Interviewer: The target is an Apibacter acetyltransferase (GNAT) domain-containing protein: MKFEKLNLLDLNEVIFIENIYTKSFPVEERRPTDKMFKIYEDYKDKFKILLCIKDNERIGFITYWKLNNFIFIEHFAISSDYRRLGYGSKIMQLFIKKISLPIVLEVEPPSSHWDERRIIFYERLGFKLWNTIEYMQPSYHQDGKSYPMKLMSLREINIDKEYQNVINLIHSEVYHV

The starting antibody Fv, numbered sequentially along each chain: VH: QVQLVQSGAEVKKPGSSVKVSCKASGGSISDYAISWVRQAPGQGLEWMGWIDPGDGKTNYAQKFQGRVIITADESSNTAYMELNSLKSEDTAVYYCAKGPYYQDRSKRRSFIGILDIWGQGTMVTVSS VL: DIVLTQTPLSLPVSLGDQASISCRSSQSLLDADGGIRLHWYLQKPGQSPKLLIYKASRRKSGVPDRFSGSGSGTDFTLKISRVEAEDLGVYFCSQESEDGRITFGAGTKLELK

The predicted pose of the binder on its target:
Amino acid sequence: MKFEKLNLLDLNEVIFIENIYTKSFPVEERRPTDKMFKIYEDYKDKFKILLCIKDNERIGFITYWKLNNFIFIEHFAISSDYRRLGYGSKIMQLFIKKISLPIVLEVEPPSSHWDERRIIFYERLGFKLWNTIEYMQPSYHQDGKSYPMKLMSLREINIDKEYQNVINLIHSEVYHV
Amino acid sequence: QVQLVQSGAEVKKPGSSVKVSCKASGGSISDYAISWVRQAPGQGLEWMGWIDPGDGKTNYAQKFQGRVIITADESSNTAYMELNSLKSEDTAVYYCAKGPYYQDRSKRRSFIGILDIWGQGTMVTVSS
Amino acid sequence: DIVLTQTPLSLPVSLGDQASISCRSSQSLLDADGGIRLHWYLQKPGQSPKLLIYKASRRKSGVPDRFSGSGSGTDFTLKISRVEAEDLGVYFCSQESEDGRITFGAGTKLELK
């Protein structure tokens, strides 16, 4: 398994991501596809899109932001054709090994069996849930809405001292609020 | 980036055949569908057919079925279009163009009819 | 084969005008998955066609945002919010059938008055 940077000039890659992105994430959990690619084109130093490759086949993608001294994973999806084969765990392990900075991500608050399984998935990879921090995910759609979520992180972040700075950077850089 | 470079202009007599080449550079021809499209002087675009160079499958427009042969040679990274039994109305610029595939879990490629990179075109003139 | 009808066939404009080009399909181009099999090309004088918009509304990388595509089913529109000199040429819509056959519209020539 390996990663390849998205080449916007290769429509095979672009269409692959478009299909997974729109099928994996409801409209409220994503920006429009053309806006995501525009951000990638305009902010290459901050916003990254990687294709996940197994045996010369595209199986998924990861999008992430380099925000000062940490990485924020925005979207991670495996194609429905390859789900429940353990590839999600293996790909995330490879991504973590590739990255030396602390890593932050959002998860649904633990209210359902699936929400709890997702939290356990990241905990087995070494992530820590920010259990005492209230976090609101801004809307992608400038509609005044926000959604209760939880943050998880891997590697050393002094949560008590840094949580507000981390949240502010995510809100301003990723959600533009 | 992938570029498509076509063979030079040709002058042909009615009843003869022409074979136009389309060489890819900056990538493998096997990664893409290759279509052939022609344009008569002052006219619109007319799709002739495509090839999947990976497995050699072709699809031809009904108008050209029986007269057109589209092939690909992976070793030379080149696609070819041969048009037989030429008539004066076959006078046109012939373009090759590449398009993406949708790849699924069965590893079958589904053709997507998007033509994102075009060759420079080859003028074929049929006159007596 | 699926027929694409473009209107108008000729569109005289002044620079800075808005332009709107219609493409009507003889059959629906909407896939069961919600995909749309309609694409737009520009052919400038003496050049090969170039892809502008795919799947009705998605701009190819590098295409200016003054170009927009819309529509679903059988009726599709390409709009140019402010025409520039580099936009002059012939615009073609295209479609692919479910079995991979491609047809083009007759073209719309965008030209100066």

Designer: All structures and binding changes here are computed predictions, not measurements.

Interviewer: Is heavy Arg105Tyr/Ile114Leu an upgrade?

Designer: No, a predicted downgrade. Heavy Arg105, in CDR-H3, rests against target Asp81 and hydrogen-bonds to its backbone, while heavy Ile114 grazes target Leu11 and Ile15. The variant cannot be placed reliably, and either edit could be responsible.

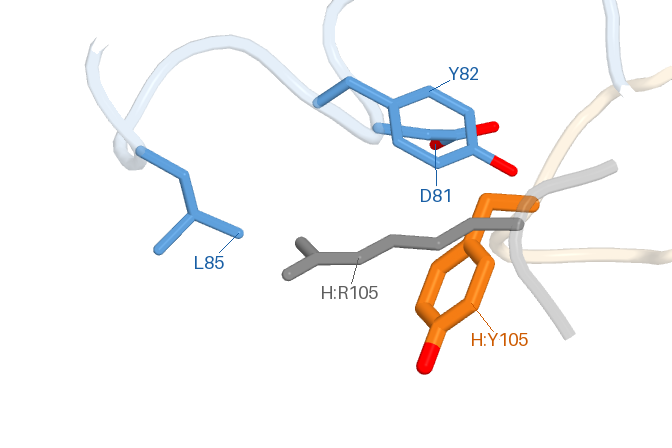
Heavy Arg105Tyr, old side chain gray and new orange, with target Asp81, Tyr82 and Leu85 in blue. Only one of the repeated predictions is pictured each time, with dashes for its possible hydrogen bonds; only those that persist from model to model count as bonds in the text.

Interviewer: How does heavy Pro100Ser/Arg105Ser with light Tyr54Trp/Arg59Thr affect the bound state?

Designer: It is predicted to be destabilised, with no dependable pose. In the parent, heavy Pro100 and light framework Tyr54 cover target Leu11 and Ile15, and light Arg59 pairs with target Asp34. Serine may cover that hydrophobic patch poorly, and threonine cannot form a salt bridge.

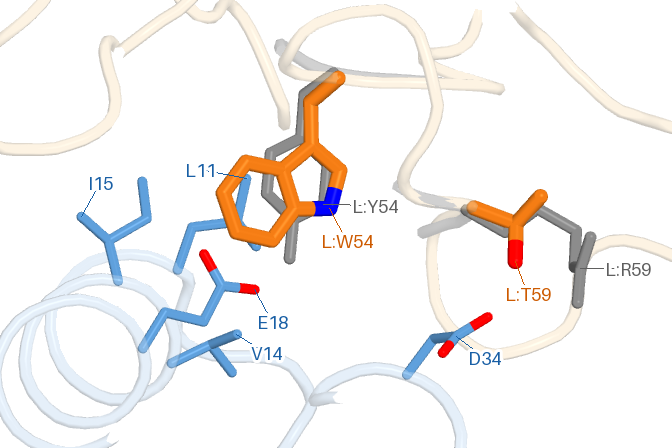
Light Tyr54Trp/Arg59Thr laid onto the parent's pose, with target Leu11, Ile15, Glu18 and Asp34.

Interviewer: What does light Arg58Phe do to binding strength?

Designer: Predicted strength is about the same, so the parent stays. This CDR-L2 residue trades its salt bridge with target Glu18 for ring packing against Glu18 and Thr33, suggesting the charge is dispensable.

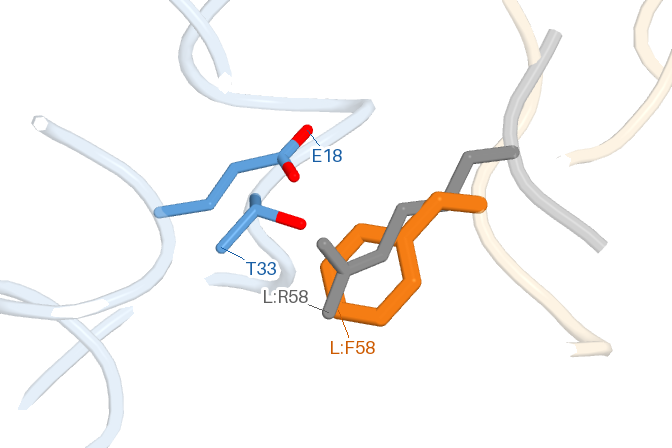
Light Arg58Phe with target Glu18 and Thr33.

Interviewer: Does heavy Pro100Gly/Arg105Asp/Gly113Asn with light Arg58Leu strengthen or weaken the complex?

Designer: It weakens the modelled complex and leaves its arrangement uncertain. Glycine may loosen CDR-H3, and aspartate could repel target Asp81 where arginine makes contact. Heavy Gly113 has no steady contact to lose.

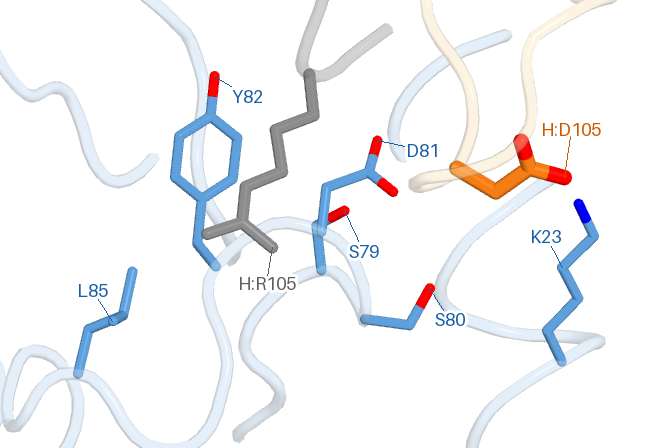
Heavy Arg105Asp laid onto the parent's pose, with target Lys23, Asp81 and Tyr82.

Interviewer: Before I order heavy Ile112Thr/Ile114Tyr with light Arg58Leu/Arg59Glu, does it hurt binding?

Designer: Yes, predicted binding suffers, and no clear pose emerges. The light arginines' salt bridges to target Glu18 and Asp34 become impossible, and glutamate may repel Asp34. Heavy Ile112 also sits against target Ile15, which probably suits polar threonine less.

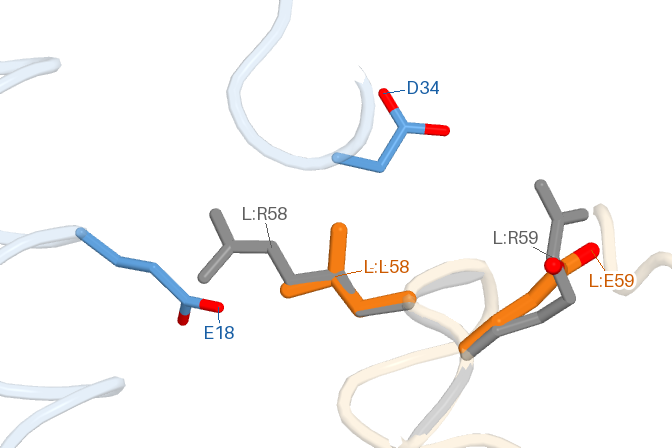
Light Arg58Leu/Arg59Glu laid onto the parent's pose, with target Glu18 and Asp34.

Interviewer: Is binding better after light Lys55Thr?

Designer: No, it is predicted to be worse. The lysine only brushes target Ile15 and Asn19, and the variant's placement is uncertain, so the contacts don't explain this.

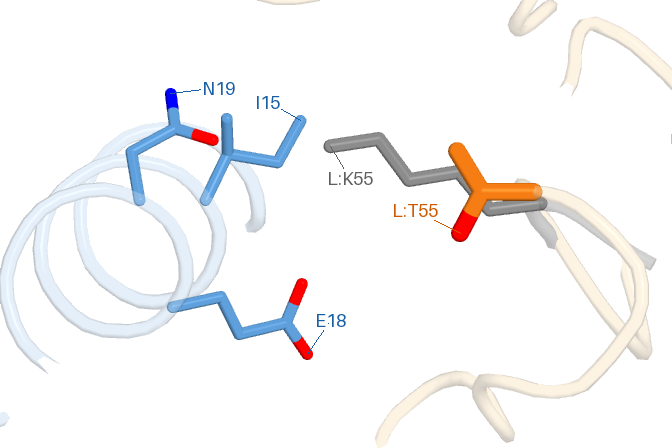
Light Lys55Thr with target Ile15, Glu18 and Asn19.

Interviewer: Is heavy Tyr101Ser/Tyr102Phe/Lys107Arg with light Tyr54Ile an upgrade?

Designer: No, a computed downgrade without a trustworthy pose, so the starting design remains the parent. Isoleucine cannot reproduce light Tyr54's hydrogen bond to target Glu18. The heavy edits may also disturb Tyr101's backbone bond to target Asn12 or Lys107's salt bridge to target Glu57.

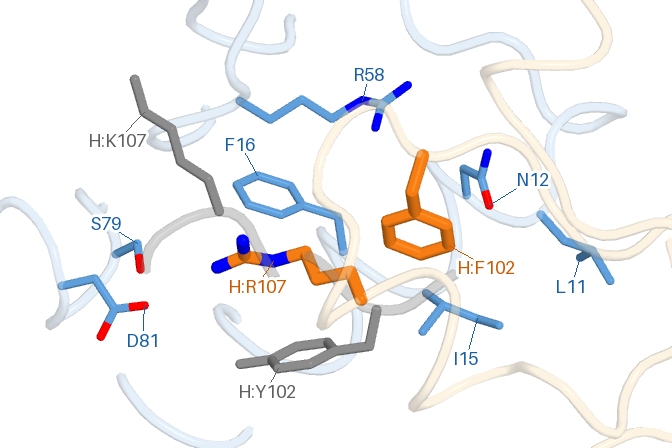
Heavy Tyr102Phe/Lys107Arg laid onto the parent's pose, with target Ile15, Phe16, Arg58 and Asp81.

Interviewer: How would you characterise the bound state after light Ser61Tyr?

Designer: Greatly stabilised in the prediction, making this the new parent. The CDR-L2 serine hardly reaches target Leu8 and Glu41. Tyrosine lies against both, plus target Leu9, and hydrogen-bonds to Glu41. A large ring with a polar tip plausibly suits leucines beside an acid. Heavy Tyr32 also gains contact with target Asn12.

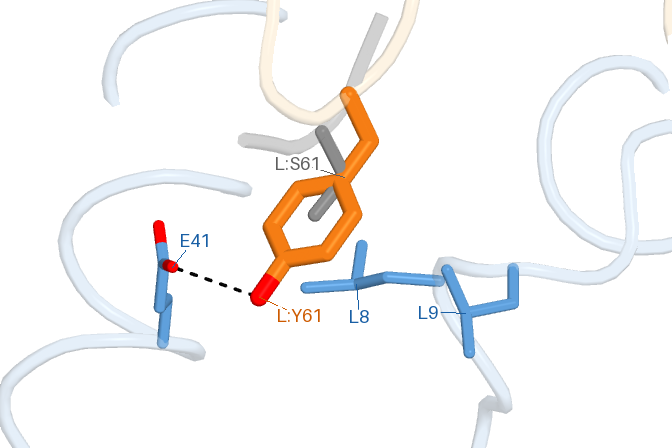
Light Ser61Tyr with target Leu8, Leu9 and Glu41.

Interviewer: What does light Tyr54Met/Arg58Gln do to binding strength?

Designer: Predicted strength falls sharply. Methionine keeps contact with target Leu11 but loses tyrosine's packing and hydrogen bond with target Glu18. Light position 58 only skims the target before and after, so I suspect the tyrosine's loss, though this step doesn't isolate it.

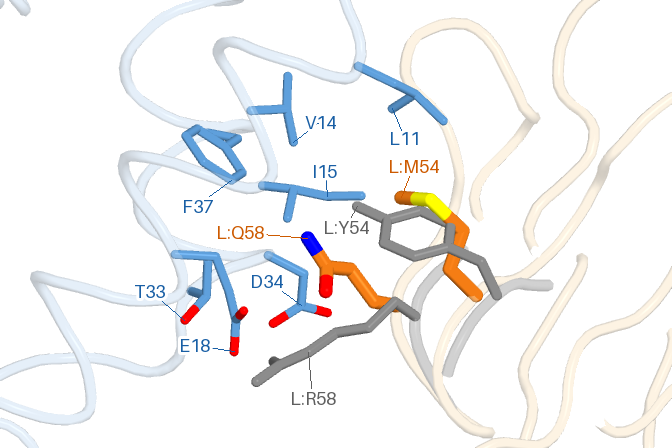
Light Tyr54Met/Arg58Gln with target Leu11, Glu18, Thr33 and Asp34.

Interviewer: Does heavy Tyr101Thr strengthen or weaken the complex?

Designer: It greatly weakens the modelled complex. Threonine keeps the backbone bond to target Asn12, even adding packing and another hydrogen bond there. But heavy Tyr32 and Pro100 lose their packing against that asparagine, as does heavy Lys107 against target Glu57. The ring may help hold the surrounding loops in place.

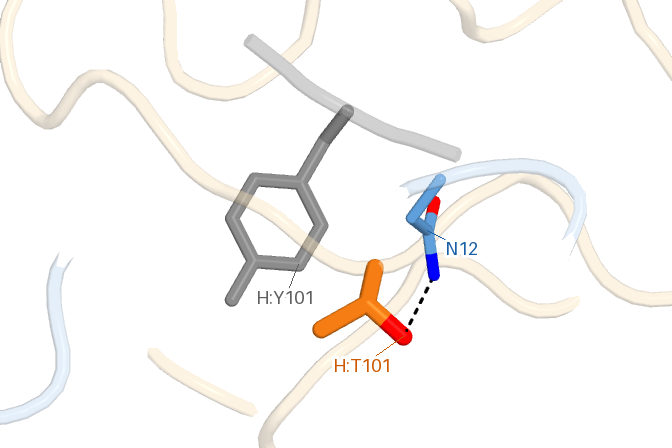
Heavy Tyr101Thr with target Asn12, the parent laid onto the new pose.

Interviewer: Before I order heavy Asp31Asn/Ser106Asn with light Arg58Lys/Lys60Arg, does it hurt binding?

Designer: No, it is predicted to help, and all four edits carry forward. Light Lys60 has no steady contact, whereas arginine, with its broad hydrogen-bonding tip, engages the backbone of target Leu8 and Leu9 and lies against Leu11. That may drive the gain, although light Lys58 also settles against target Glu18. Heavy Asn31 keeps its backbone bond to target Asn12, heavy Tyr32 loses its packing there, and heavy Asn106 stays unengaged.

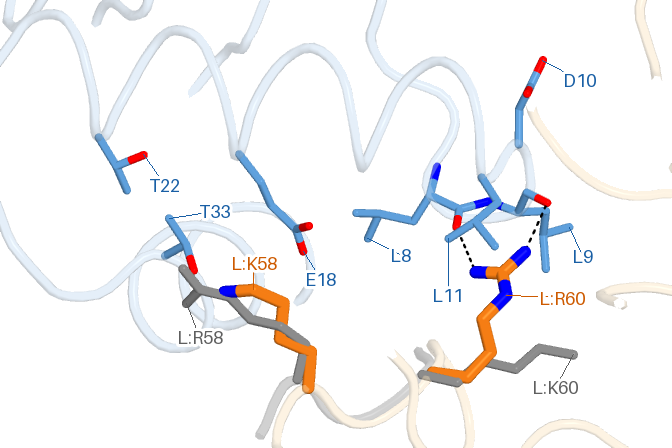
Light Arg58Lys/Lys60Arg with target Leu8, Leu9, Leu11 and Glu18.

Interviewer: Is binding better after heavy Tyr32Asn/Asp104Thr?

Designer: Better, yes, by prediction, and this becomes the parent. Heavy Asp104 only grazes target Asp81, while threonine packs and hydrogen-bonds there, plausibly relieving repulsion between acids. Heavy Asn32, in CDR-H1, makes no steady contact but could contribute indirectly. Elsewhere, heavy Tyr102 gains packing against target Ile15 and Phe16, while some contacts go, including light Arg60's bond to target Leu8.

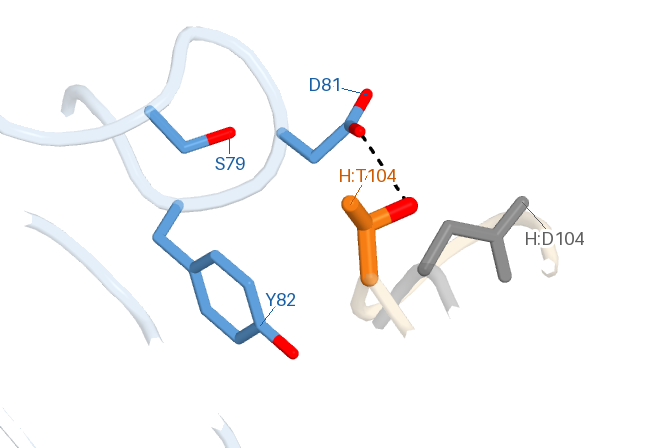
Heavy Asp104Thr with target Ser79, Asp81 and Tyr82.

Interviewer: Is heavy Pro100Gly/Thr104Gly with light Arg60Phe/Tyr61Ser an upgrade?

Designer: No, a large predicted downgrade, with no reliable placement. The glycines remove side chains touching the target's Leu11 helix and Asp81. Phenylalanine cannot make arginine's bond to target Leu9, and serine lacks tyrosine's reach. Any of these could contribute.

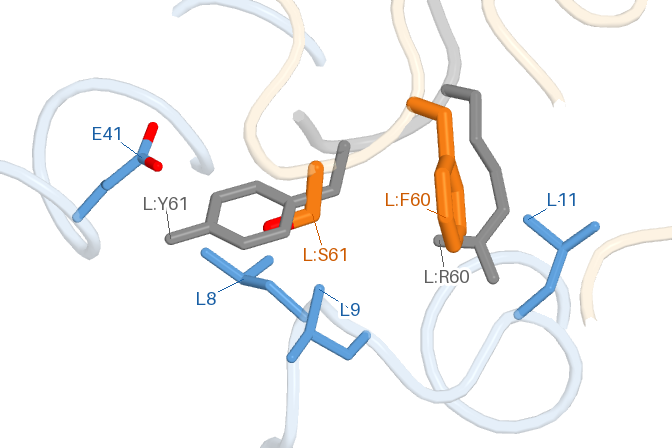
Light Arg60Phe/Tyr61Ser with target Leu8, Leu9, Leu11 and Glu41.

Interviewer: How does heavy Tyr102Phe/Phe111Asn affect the bound state?

Designer: The modelled bound state is destabilised. Heavy position 102 loses its hydrogen bond to target Asn19 and its packing against Ile15, though heavy Asn111 still touches that isoleucine. Heavy Thr104 and Arg105 also lose their bonds to target Asp81 and Tyr82, suggesting the disturbance spreads along CDR-H3.

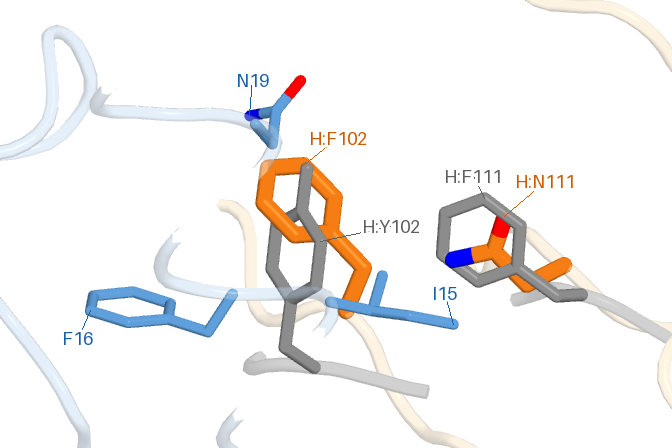
Heavy Tyr102Phe/Phe111Asn with target Ile15, Phe16 and Asn19.

Interviewer: What does heavy Tyr101Thr with light Gly100Arg do to binding strength?

Designer: Predicted strength decreases. Threonine keeps the backbone bond to target Asn12 but loses the packing. Heavy Thr104 loses its bond to target Asp81, and heavy Arg105's backbone bond shifts from target Tyr82 to Asp81. Light position 100, in CDR-L3, has no steady contact either way, so the missing tyrosine is again the likelier cause.

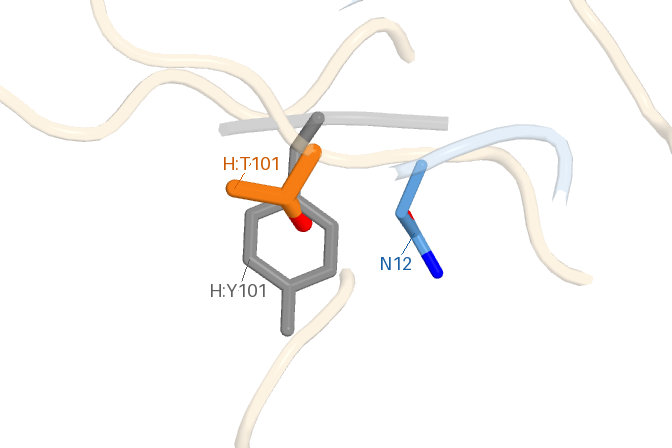
Heavy Tyr101Thr with target Asn12.

Interviewer: Does heavy Arg105Lys strengthen or weaken the complex?

Designer: Neither, in the prediction, so the parent stays. Lysine preserves the packing against target Asp81 and Tyr82 and the backbone bond to Tyr82. Either long, positive side chain seems to fit.

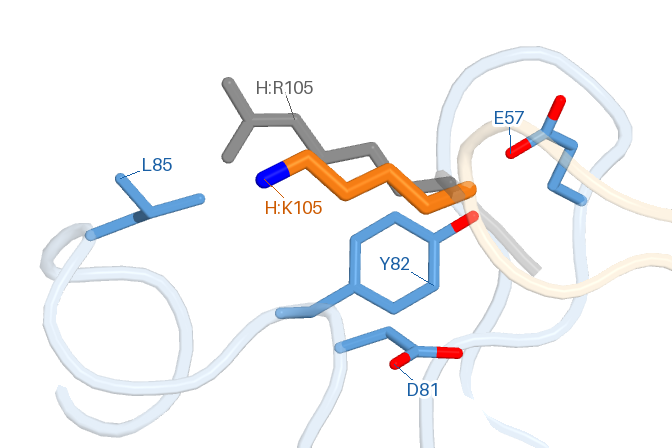
Heavy Arg105Lys with target Glu57, Asp81, Tyr82 and Leu85.

Interviewer: Which design is best overall?

Designer: The one carrying heavy Asp31Asn/Tyr32Asn/Asp104Thr/Ser106Asn and light Arg58Lys/Lys60Arg/Ser61Tyr. It has a confidently modelled interface and is predicted to bind far better than the start: VH: QVQLVQSGAEVKKPGSSVKVSCKASGGSISNNAISWVRQAPGQGLEWMGWIDPGDGKTNYAQKFQGRVIITADESSNTAYMELNSLKSEDTAVYYCAKGPYYQTRNKRRSFIGILDIWGQGTMVTVSS VL: DIVLTQTPLSLPVSLGDQASISCRSSQSLLDADGGIRLHWYLQKPGQSPKLLIYKASKRRYGVPDRFSGSGSGTDFTLKISRVEAEDLGVYFCSQESEDGRITFGAGTKLELK

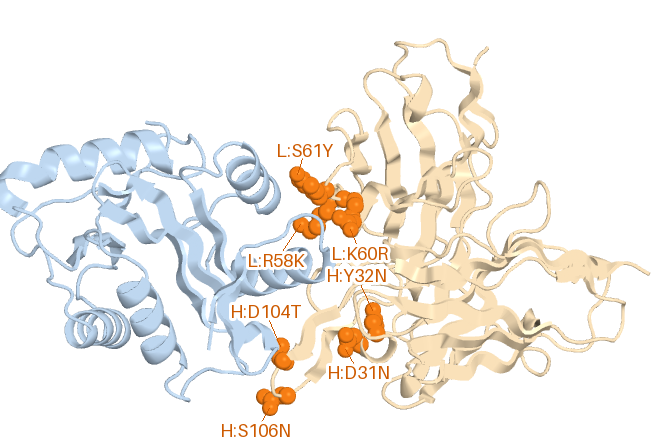
The final complex, target pale blue and binder pale orange, with side chains that differ from the start as orange spheres.

Interviewer: What does this target want from a binder?

Designer: Most clearly, the predictions favor tyrosine at light 61, reaching target Leu8, Leu9 and Glu41. From combined edits, they also favor arginine at light 60 for the target's Leu9 backbone, and tyrosine at light 54 for target Leu11 and Glu18. Light 58 is more tolerant.

In the heavy chain, they favor Pro100, Tyr101, Tyr102 and Phe111 as rings along the target's helix from Leu11 to Asn19. Beside target Asp81 and Tyr82, they favor neutral, hydrogen-bonding threonine at heavy 104 and arginine or lysine at heavy 105. They argue against putting acids near target Asp34 or Asp81, and against shrinking the interface tyrosines, even when the replacement adds a hydrogen bond.